# Reshaping a minibinder for a phosphopantetheine-binding protein

The binder covered a mostly helical patch on a phosphopantetheine-binding protein from Betaproteobacteria. Leucines, an isoleucine and a phenylalanine formed its greasy middle, flanked by acidic side chains and loops.

Target sequence: MNAIDLIREFLKDHLGLDPEVVTPELVLADIGVDSLMLLELIFEFEDRCGITLSSGLKSPQTVGEMVALMDQLWREKD

Starting minibinder, 81 residues long: SPEERLERGVEEVKETLPVLQAAAARLRKRVDSLPDNLVESSLSDIGRMVEEQPHTPETVAMFESRLESVRDAIERIEAAL

In silico complex, binder last:
Amino acid sequence: MNAIDLIREFLKDHLGLDPEVVTPELVLADIGVDSLMLLELIFEFEDRCGITLSSGLKSPQTVGEMVALMDQLWREKD
Amino acid sequence: SPEERLERGVEEVKETLPVLQAAAARLRKRVDSLPDNLVESSLSDIGRMVEEQPHTPETVAMFESRLESVRDAIERIEAAL
Repeated sequence: MNAIDLIREFLKDHLGLDPEVVTPELVLADIGVDSLMLLELIFEFEDRCGITLSSGLKSPQTVGEMVALMDQLWREKD
Repeated sequence: SPEERLERGVEEVKETLPVLQAAAARLRKRVDSLPDNLVESSLSDIGRMVEEQPHTPETVAMFESRLESVRDAIERIEAAL
């Protein structure tokens, strides 16, 4: 599973953002990722990777935090 | 008229918003998860947008689209319970 590539694809599709400018330090709010878009991304991850979200997770602020969230969900899949 | 269609669209969003907020609140009582918090935040954002942004065909279409997306999210979360 390559969470950063999925996130880059999502941001390109929804915001037209060049994947090459998507770095871990990028602040999601600065590029227009609000709560609804984040929710849609999480559901996209569920759909493509077959996971179920677990409780107690913190909302990510940066791309890197979102990668960490996706990696955590992937590790907890089973 | 265009103005009447716009006004009806805004009114429909304003009428639907509290219904979805009540559904989201019921979900939060049952499930403490990230998607539930994002649902409530998304609804709060829509309410703020309706109050703060100009009401044009473009903004009303955006309000409606966001509201429908949140409705779909609520239904998806409910189905997973």

All structures and effects came from computational prediction, not measurement. Each trial made one or more swaps in the incumbent, the best design so far.

## 1. R66K

Modeling suggested that, upon R66K, the binder lost affinity. Like arginine, lysine at this third-helix position formed a salt bridge with target Asp34 and lay against target Leu36, so the contacts did not explain the loss.

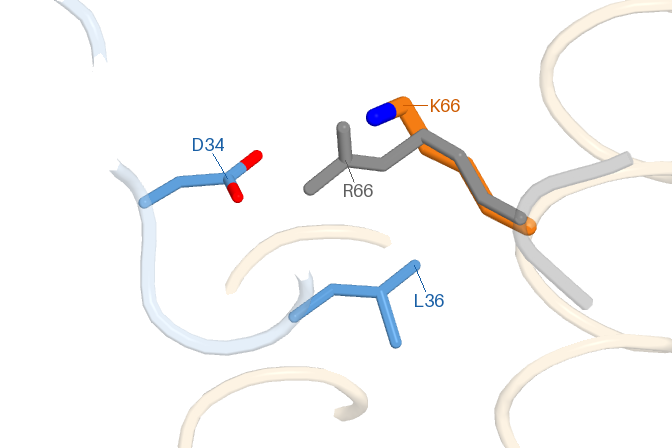
R66K beside target Asp34 and Leu36, with the old side chain gray, the new one orange and target residues blue. Each close-up shows one of several predicted models, with close polar atoms joined by dashes; the description keeps to bonds found in a majority of the models.

## 2. S42D/R66H/R76N

Under S42D/R66H/R76N, the predicted interface became far weaker, with no reliable placement of the binder. Its Ser42 had hydrogen-bonded to the backbone of target Leu36, while the arginines had paired with target Asp34, Glu46 and Asp47. Removing positive charges and adding an acid probably suited this acidic surface poorly.

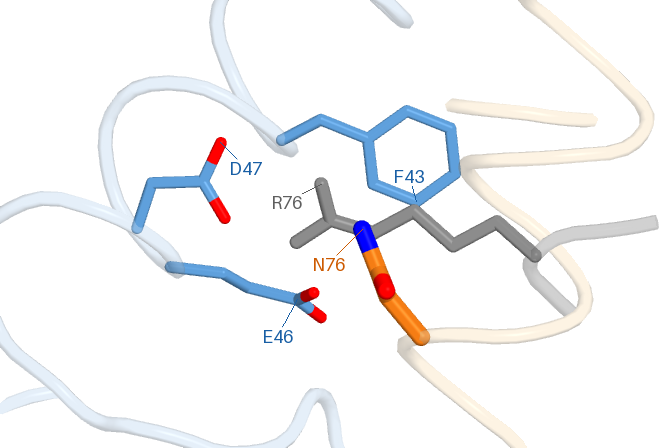
R76N overlaid on the earlier pose, with target Phe43, Glu46 and Asp47.

## 3. L38V/D45S

The verdict on L38V/D45S: predicted binding was much worse, and the pose uncertain. On the second helix, binder Leu38 had nestled against target Ser35, Leu38 and Leu39. Shorter valine may have fallen short, outweighing any relief from removing the acid near target Asp34.

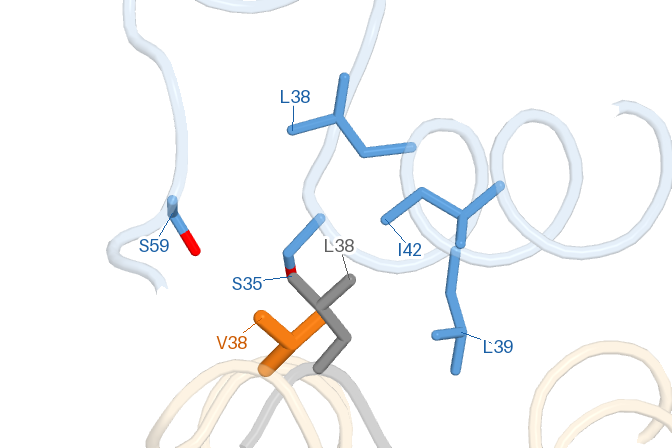
L38V with target Ser35, Leu38, Leu39 and Ile42.

## 4. S33L/S41Y

In the S33L/S41Y variant, the binder's predicted hold was weaker. Before and after, its loop residue 33 only grazed the target around Ser54, and residue 41 brushed target Ser35. Such faint contacts left the loss unexplained.

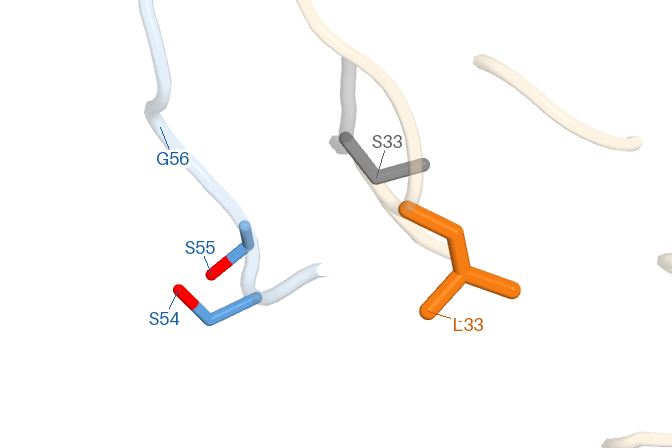
S33L with target Ser54, Ser55 and Gly56.

## 5. V39M/R66I

Modeling suggested that V39M/R66I cost a great deal of affinity, leaving no dependable pose. Binder Val39 had only skimmed target Leu39. Isoleucine could not replace the arginine's salt bridge to target Asp34, a plausible cause, though the methionine may have contributed.

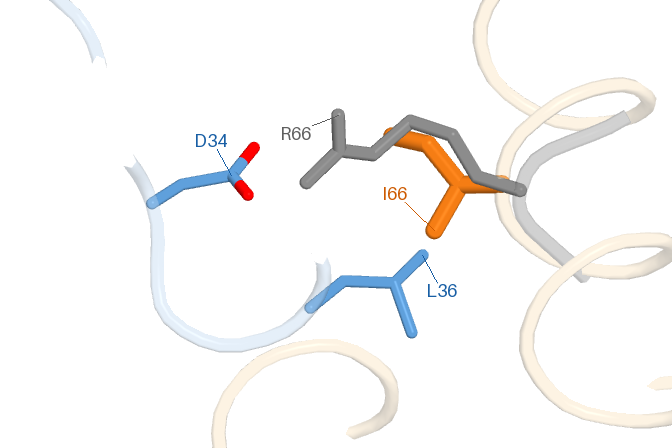
R66I with target Asp34 and Leu36.

## 6. S42H

Under S42H, the computed interface weakened sharply, and the binder's position became uncertain. Its small serine had tucked against target Leu36 and hydrogen-bonded to that residue's backbone. So close to the main chain, there was probably no room for a ring.

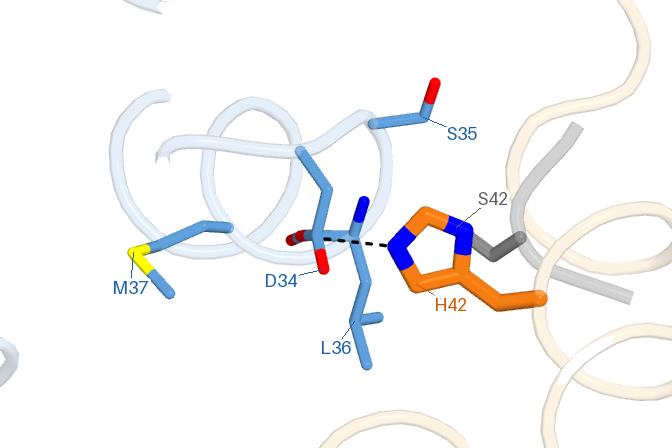
S42H with target Asp34, Ser35, Leu36 and Met37.

## 7. L6P/V31S

Here was the story with L6P/V31S: it was predicted to bind better, and became the incumbent. Neither first-helix position touched the target consistently, before or after, so contacts offered no explanation. Proline usually disrupts helices, making this a poor basis for a general rule.

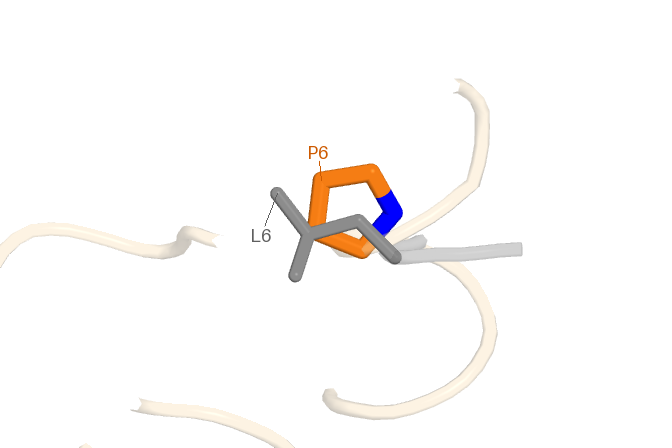
L6P, with no target residue close enough to draw.

## 8. V39W/S42W

In the V39W/S42W variant, the modeled hold was far weaker, and no trustworthy pose emerged. Tryptophans replaced a valine that skimmed target Leu39 and the serine bonded to target Leu36. As with S42H, crowding seemed likely.

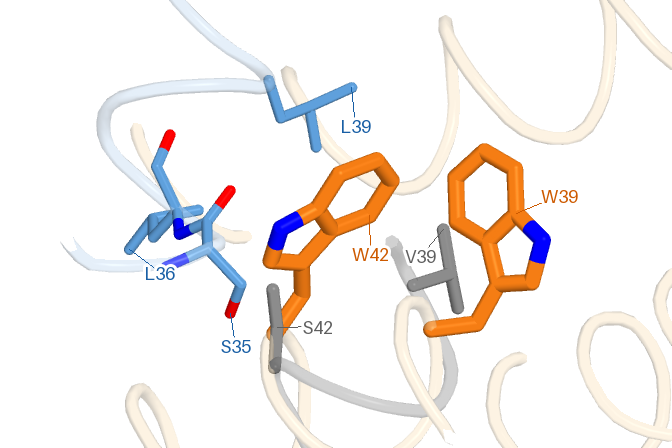
V39W/S42W with target Ser35, Leu36 and Leu39.

## 9. L38A/R66M/R76Q

Modeling indicated that, upon L38A/R66M/R76Q, affinity fell steeply. The binder could not be placed reliably. Alanine offered little to the target's leucines, and neutral replacements for the arginines could not form salt bridges with target Asp34, Glu46 or Asp47. Any of these losses could have mattered.

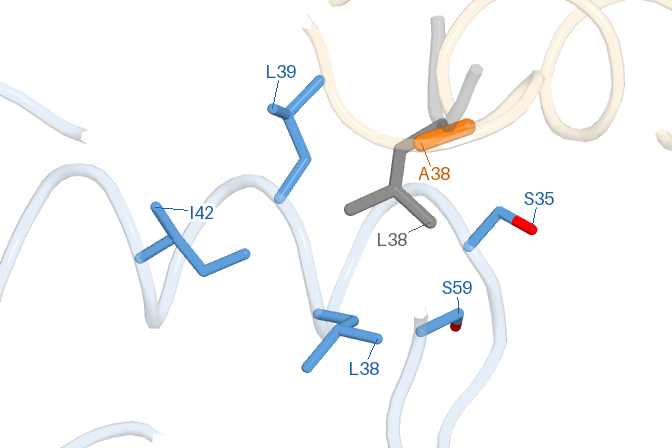
L38A overlaid on the earlier pose, with target Ser35, Leu38, Leu39 and Ile42.

## 10. P35H/S41A/D45E

Under P35H/S41A/D45E, the predicted interface became stronger, and all three second-helix swaps were kept. Binder Pro35 had rested on target Leu53. Histidine retained that contact, reached target Leu39 and Phe43, and hydrogen-bonded to target Glu46. Its polar ring seemed suited to this boundary between greasy and charged surface.

Binder Asp45 had hardly reached the target, but the longer glutamate hydrogen-bonded to the backbone and side chain of target Ser35, despite nearby Asp34. Binder residue 41 still only brushed that serine, and binder Ala73 lost touch with target Leu39. The new bonds plausibly helped, though this trial isolated no single swap.

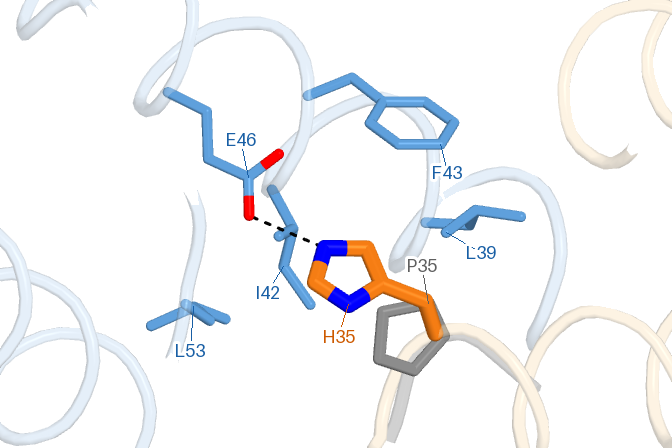
P35H with target Leu39, Ile42, Phe43, Glu46 and Leu53.

## 11. L38D

The verdict on L38D: it was predicted to bind far worse, with no credible pose. The swap put a charge where leucine had met target Ser35, Leu38 and Leu39. Burying a carboxylate among leucines was probably too costly.

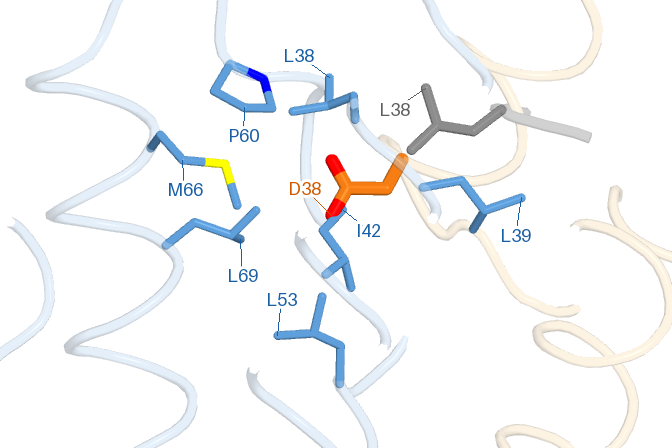
L38D overlaid on the earlier pose, with target Leu38, Leu39, Ile42 and Leu53.

## 12. L34Y/R66Y/A73V

In the L34Y/R66Y/A73V variant, the computed hold was weaker. Binder Tyr34 stayed on target Ile42 but traded Ser59 for Leu57, while binder Val73 added target Leu39. Binder Tyr66 kept target Leu36 but lacked the salt bridge to Asp34, and binder Arg76 lost its bridge to target Glu46. The new packing apparently did not make up for the lost charge pairs.

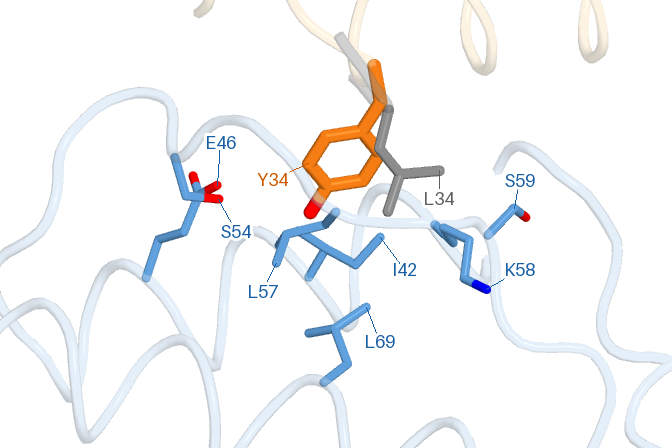
L34Y with target Ile42, Leu57 and Ser59.

## 13. L34M/M49R

Modeling suggested that, upon L34M/M49R, the binder retained about the same affinity, so the incumbent stayed. Binder Met34 added contacts with target Lys58 and Leu69, and binder Arg49 turned a glancing contact with target Asp34 into a salt bridge. Immobilizing these flexible side chains may have offset the gains.

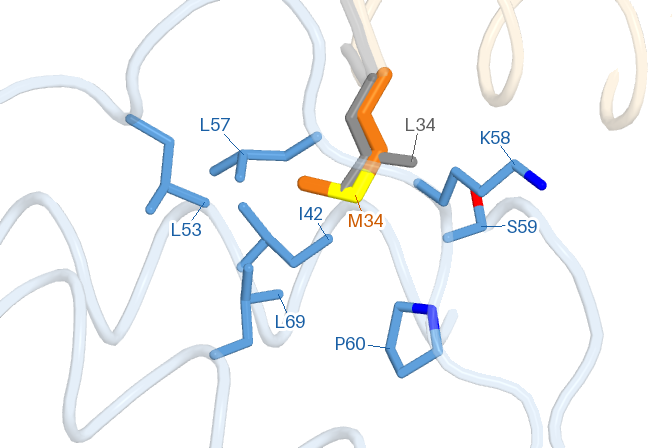
L34M with target Ile42, Lys58, Ser59 and Leu69.

## 14. R66M/A73R

Under R66M/A73R, the modeled interface became much weaker, and the pose doubtful. Methionine could not form the salt bridge with target Asp34, and a bulky arginine replaced the alanine lying against target Phe43. Either could have been responsible.

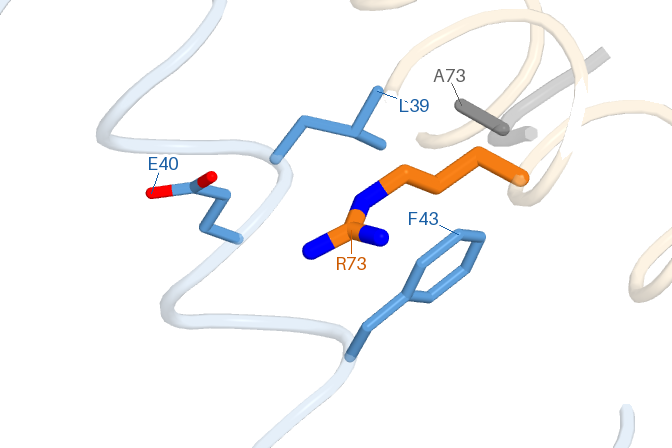
A73R with target Leu39, Glu40 and Phe43.

## 15. N37R

Here was the story with N37R: predicted binding improved, and the swap joined the incumbent. Neither side chain made steady target contact, suggesting an indirect effect, perhaps attraction to the acidic target. Elsewhere, binder Val70 settled onto target Leu36, and binder Ile77 and Ala80 onto target Leu53, while binder Arg76 lost its bridge to target Glu46.

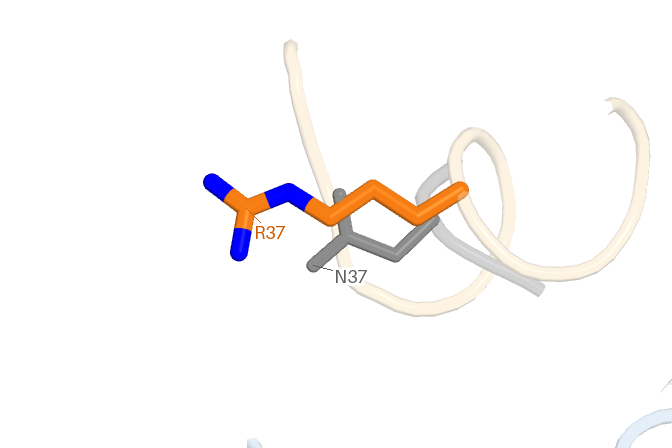
N37R, with no target residue near enough to show.

## 16. L38M

In the L38M variant, the binder's predicted hold was weaker. Methionine kept target Leu38 and Leu39 but exchanged Ser35 for Ile42. Being hydrophobic was apparently not enough, and leucine's branched shape may have fitted better.

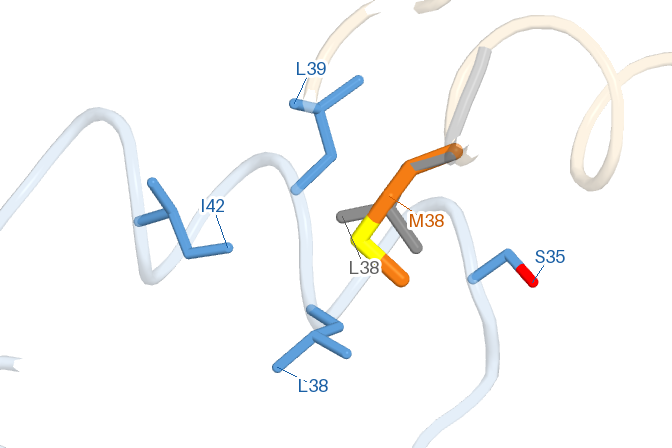
L38M with target Ser35, Leu38, Leu39 and Ile42.

## 17. R66Y/R76E

Modeling pointed to a large loss of affinity upon R66Y/R76E. The new side chains still touched target Leu36 and Phe43, respectively, but the salt bridges to target Asp34 and Asp47 disappeared. Binder Glu76 probably also repelled the target's nearby acids.

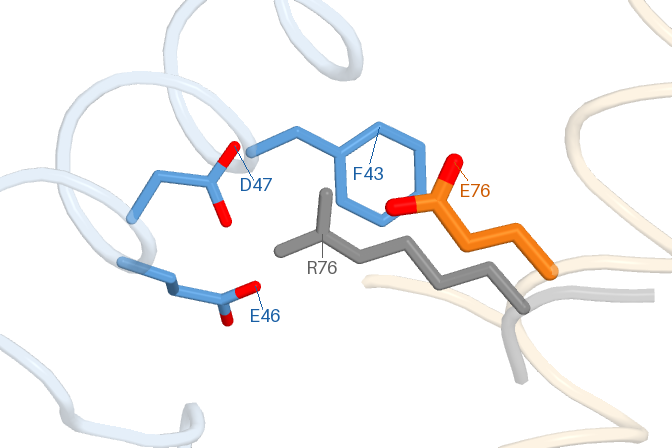
R76E with target Phe43, Glu46 and Asp47.

## 18. P6S/E45D/S69A

Under P6S/E45D/S69A, the predicted interface became far weaker. Binder residue 6 still lacked steady contact, and residue 69 stayed on target Leu36. Binder Asp45, however, lost the hydrogen bonds to target Ser35 while remaining near the like-charged Asp34. That seemed the likeliest cause, although packing was also lost elsewhere.

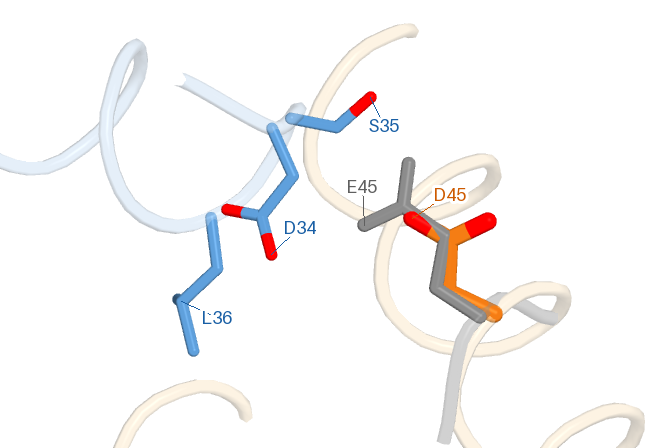
E45D with target Asp34, Ser35 and Leu36.

## 19. E45Q

The verdict on E45Q: it was predicted to bind worse. Glutamine touched target Asp34 without charge repulsion, but the hydrogen bonds to target Ser35 vanished, and binder Ile77 and Ala80 left target Leu53. Those losses apparently outweighed a new hydrogen bond from binder Arg37 to target Leu57's backbone and a restored bridge to target Glu46.

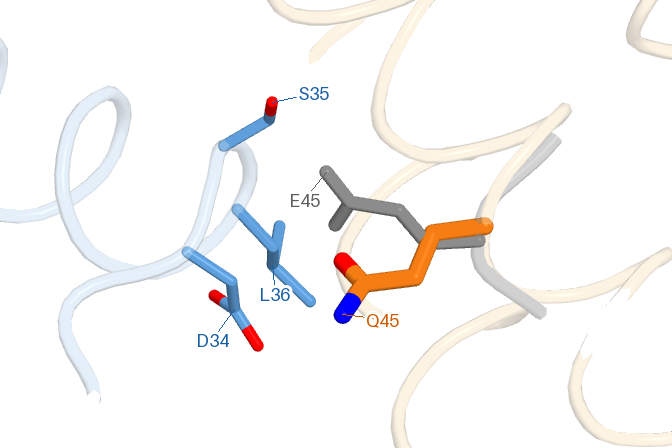
E45Q with target Asp34, Ser35 and Leu36.

## What this target wants

The best design carried L6P/V31S/P35H/N37R/S41A/D45E. It had a confidently modeled interface and was predicted to bind far better than the start.

Final sequence: SPEERPERGVEEVKETLPVLQAAAARLRKRSDSLHDRLVEASLSEIGRMVEEQPHTPETVAMFESRLESVRDAIERIEAAL

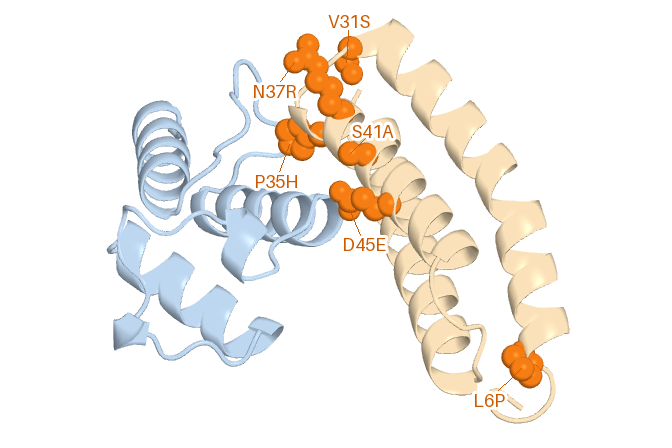
The final complex, with the target pale blue, the binder pale orange and side chains that differ from the start as orange spheres.

The predictions favored a hydrophobic center built from the binder's second and third helices. Leucine at binder position 38 suited the target's leucines best among those tried. Around it, binder Leu34 covered target Ile42, and binder Ala73 and Ile77 covered target Phe43.

At the edges, they favored a small serine at binder position 42 for the backbone of target Leu36, and arginines at 66 and 76 for target Asp34 and Asp47. Even lysine fell short at 66, while 76 was only changed alongside other positions. Glutamate at binder position 45 had the reach to bond with target Ser35, and binder His35, never tested alone, bonded with target Glu46.

The predictions argued against bulk at binder position 42, an acid or a smaller side chain at 38, shortening or neutralizing 45, and giving up the arginine salt bridges for extra packing.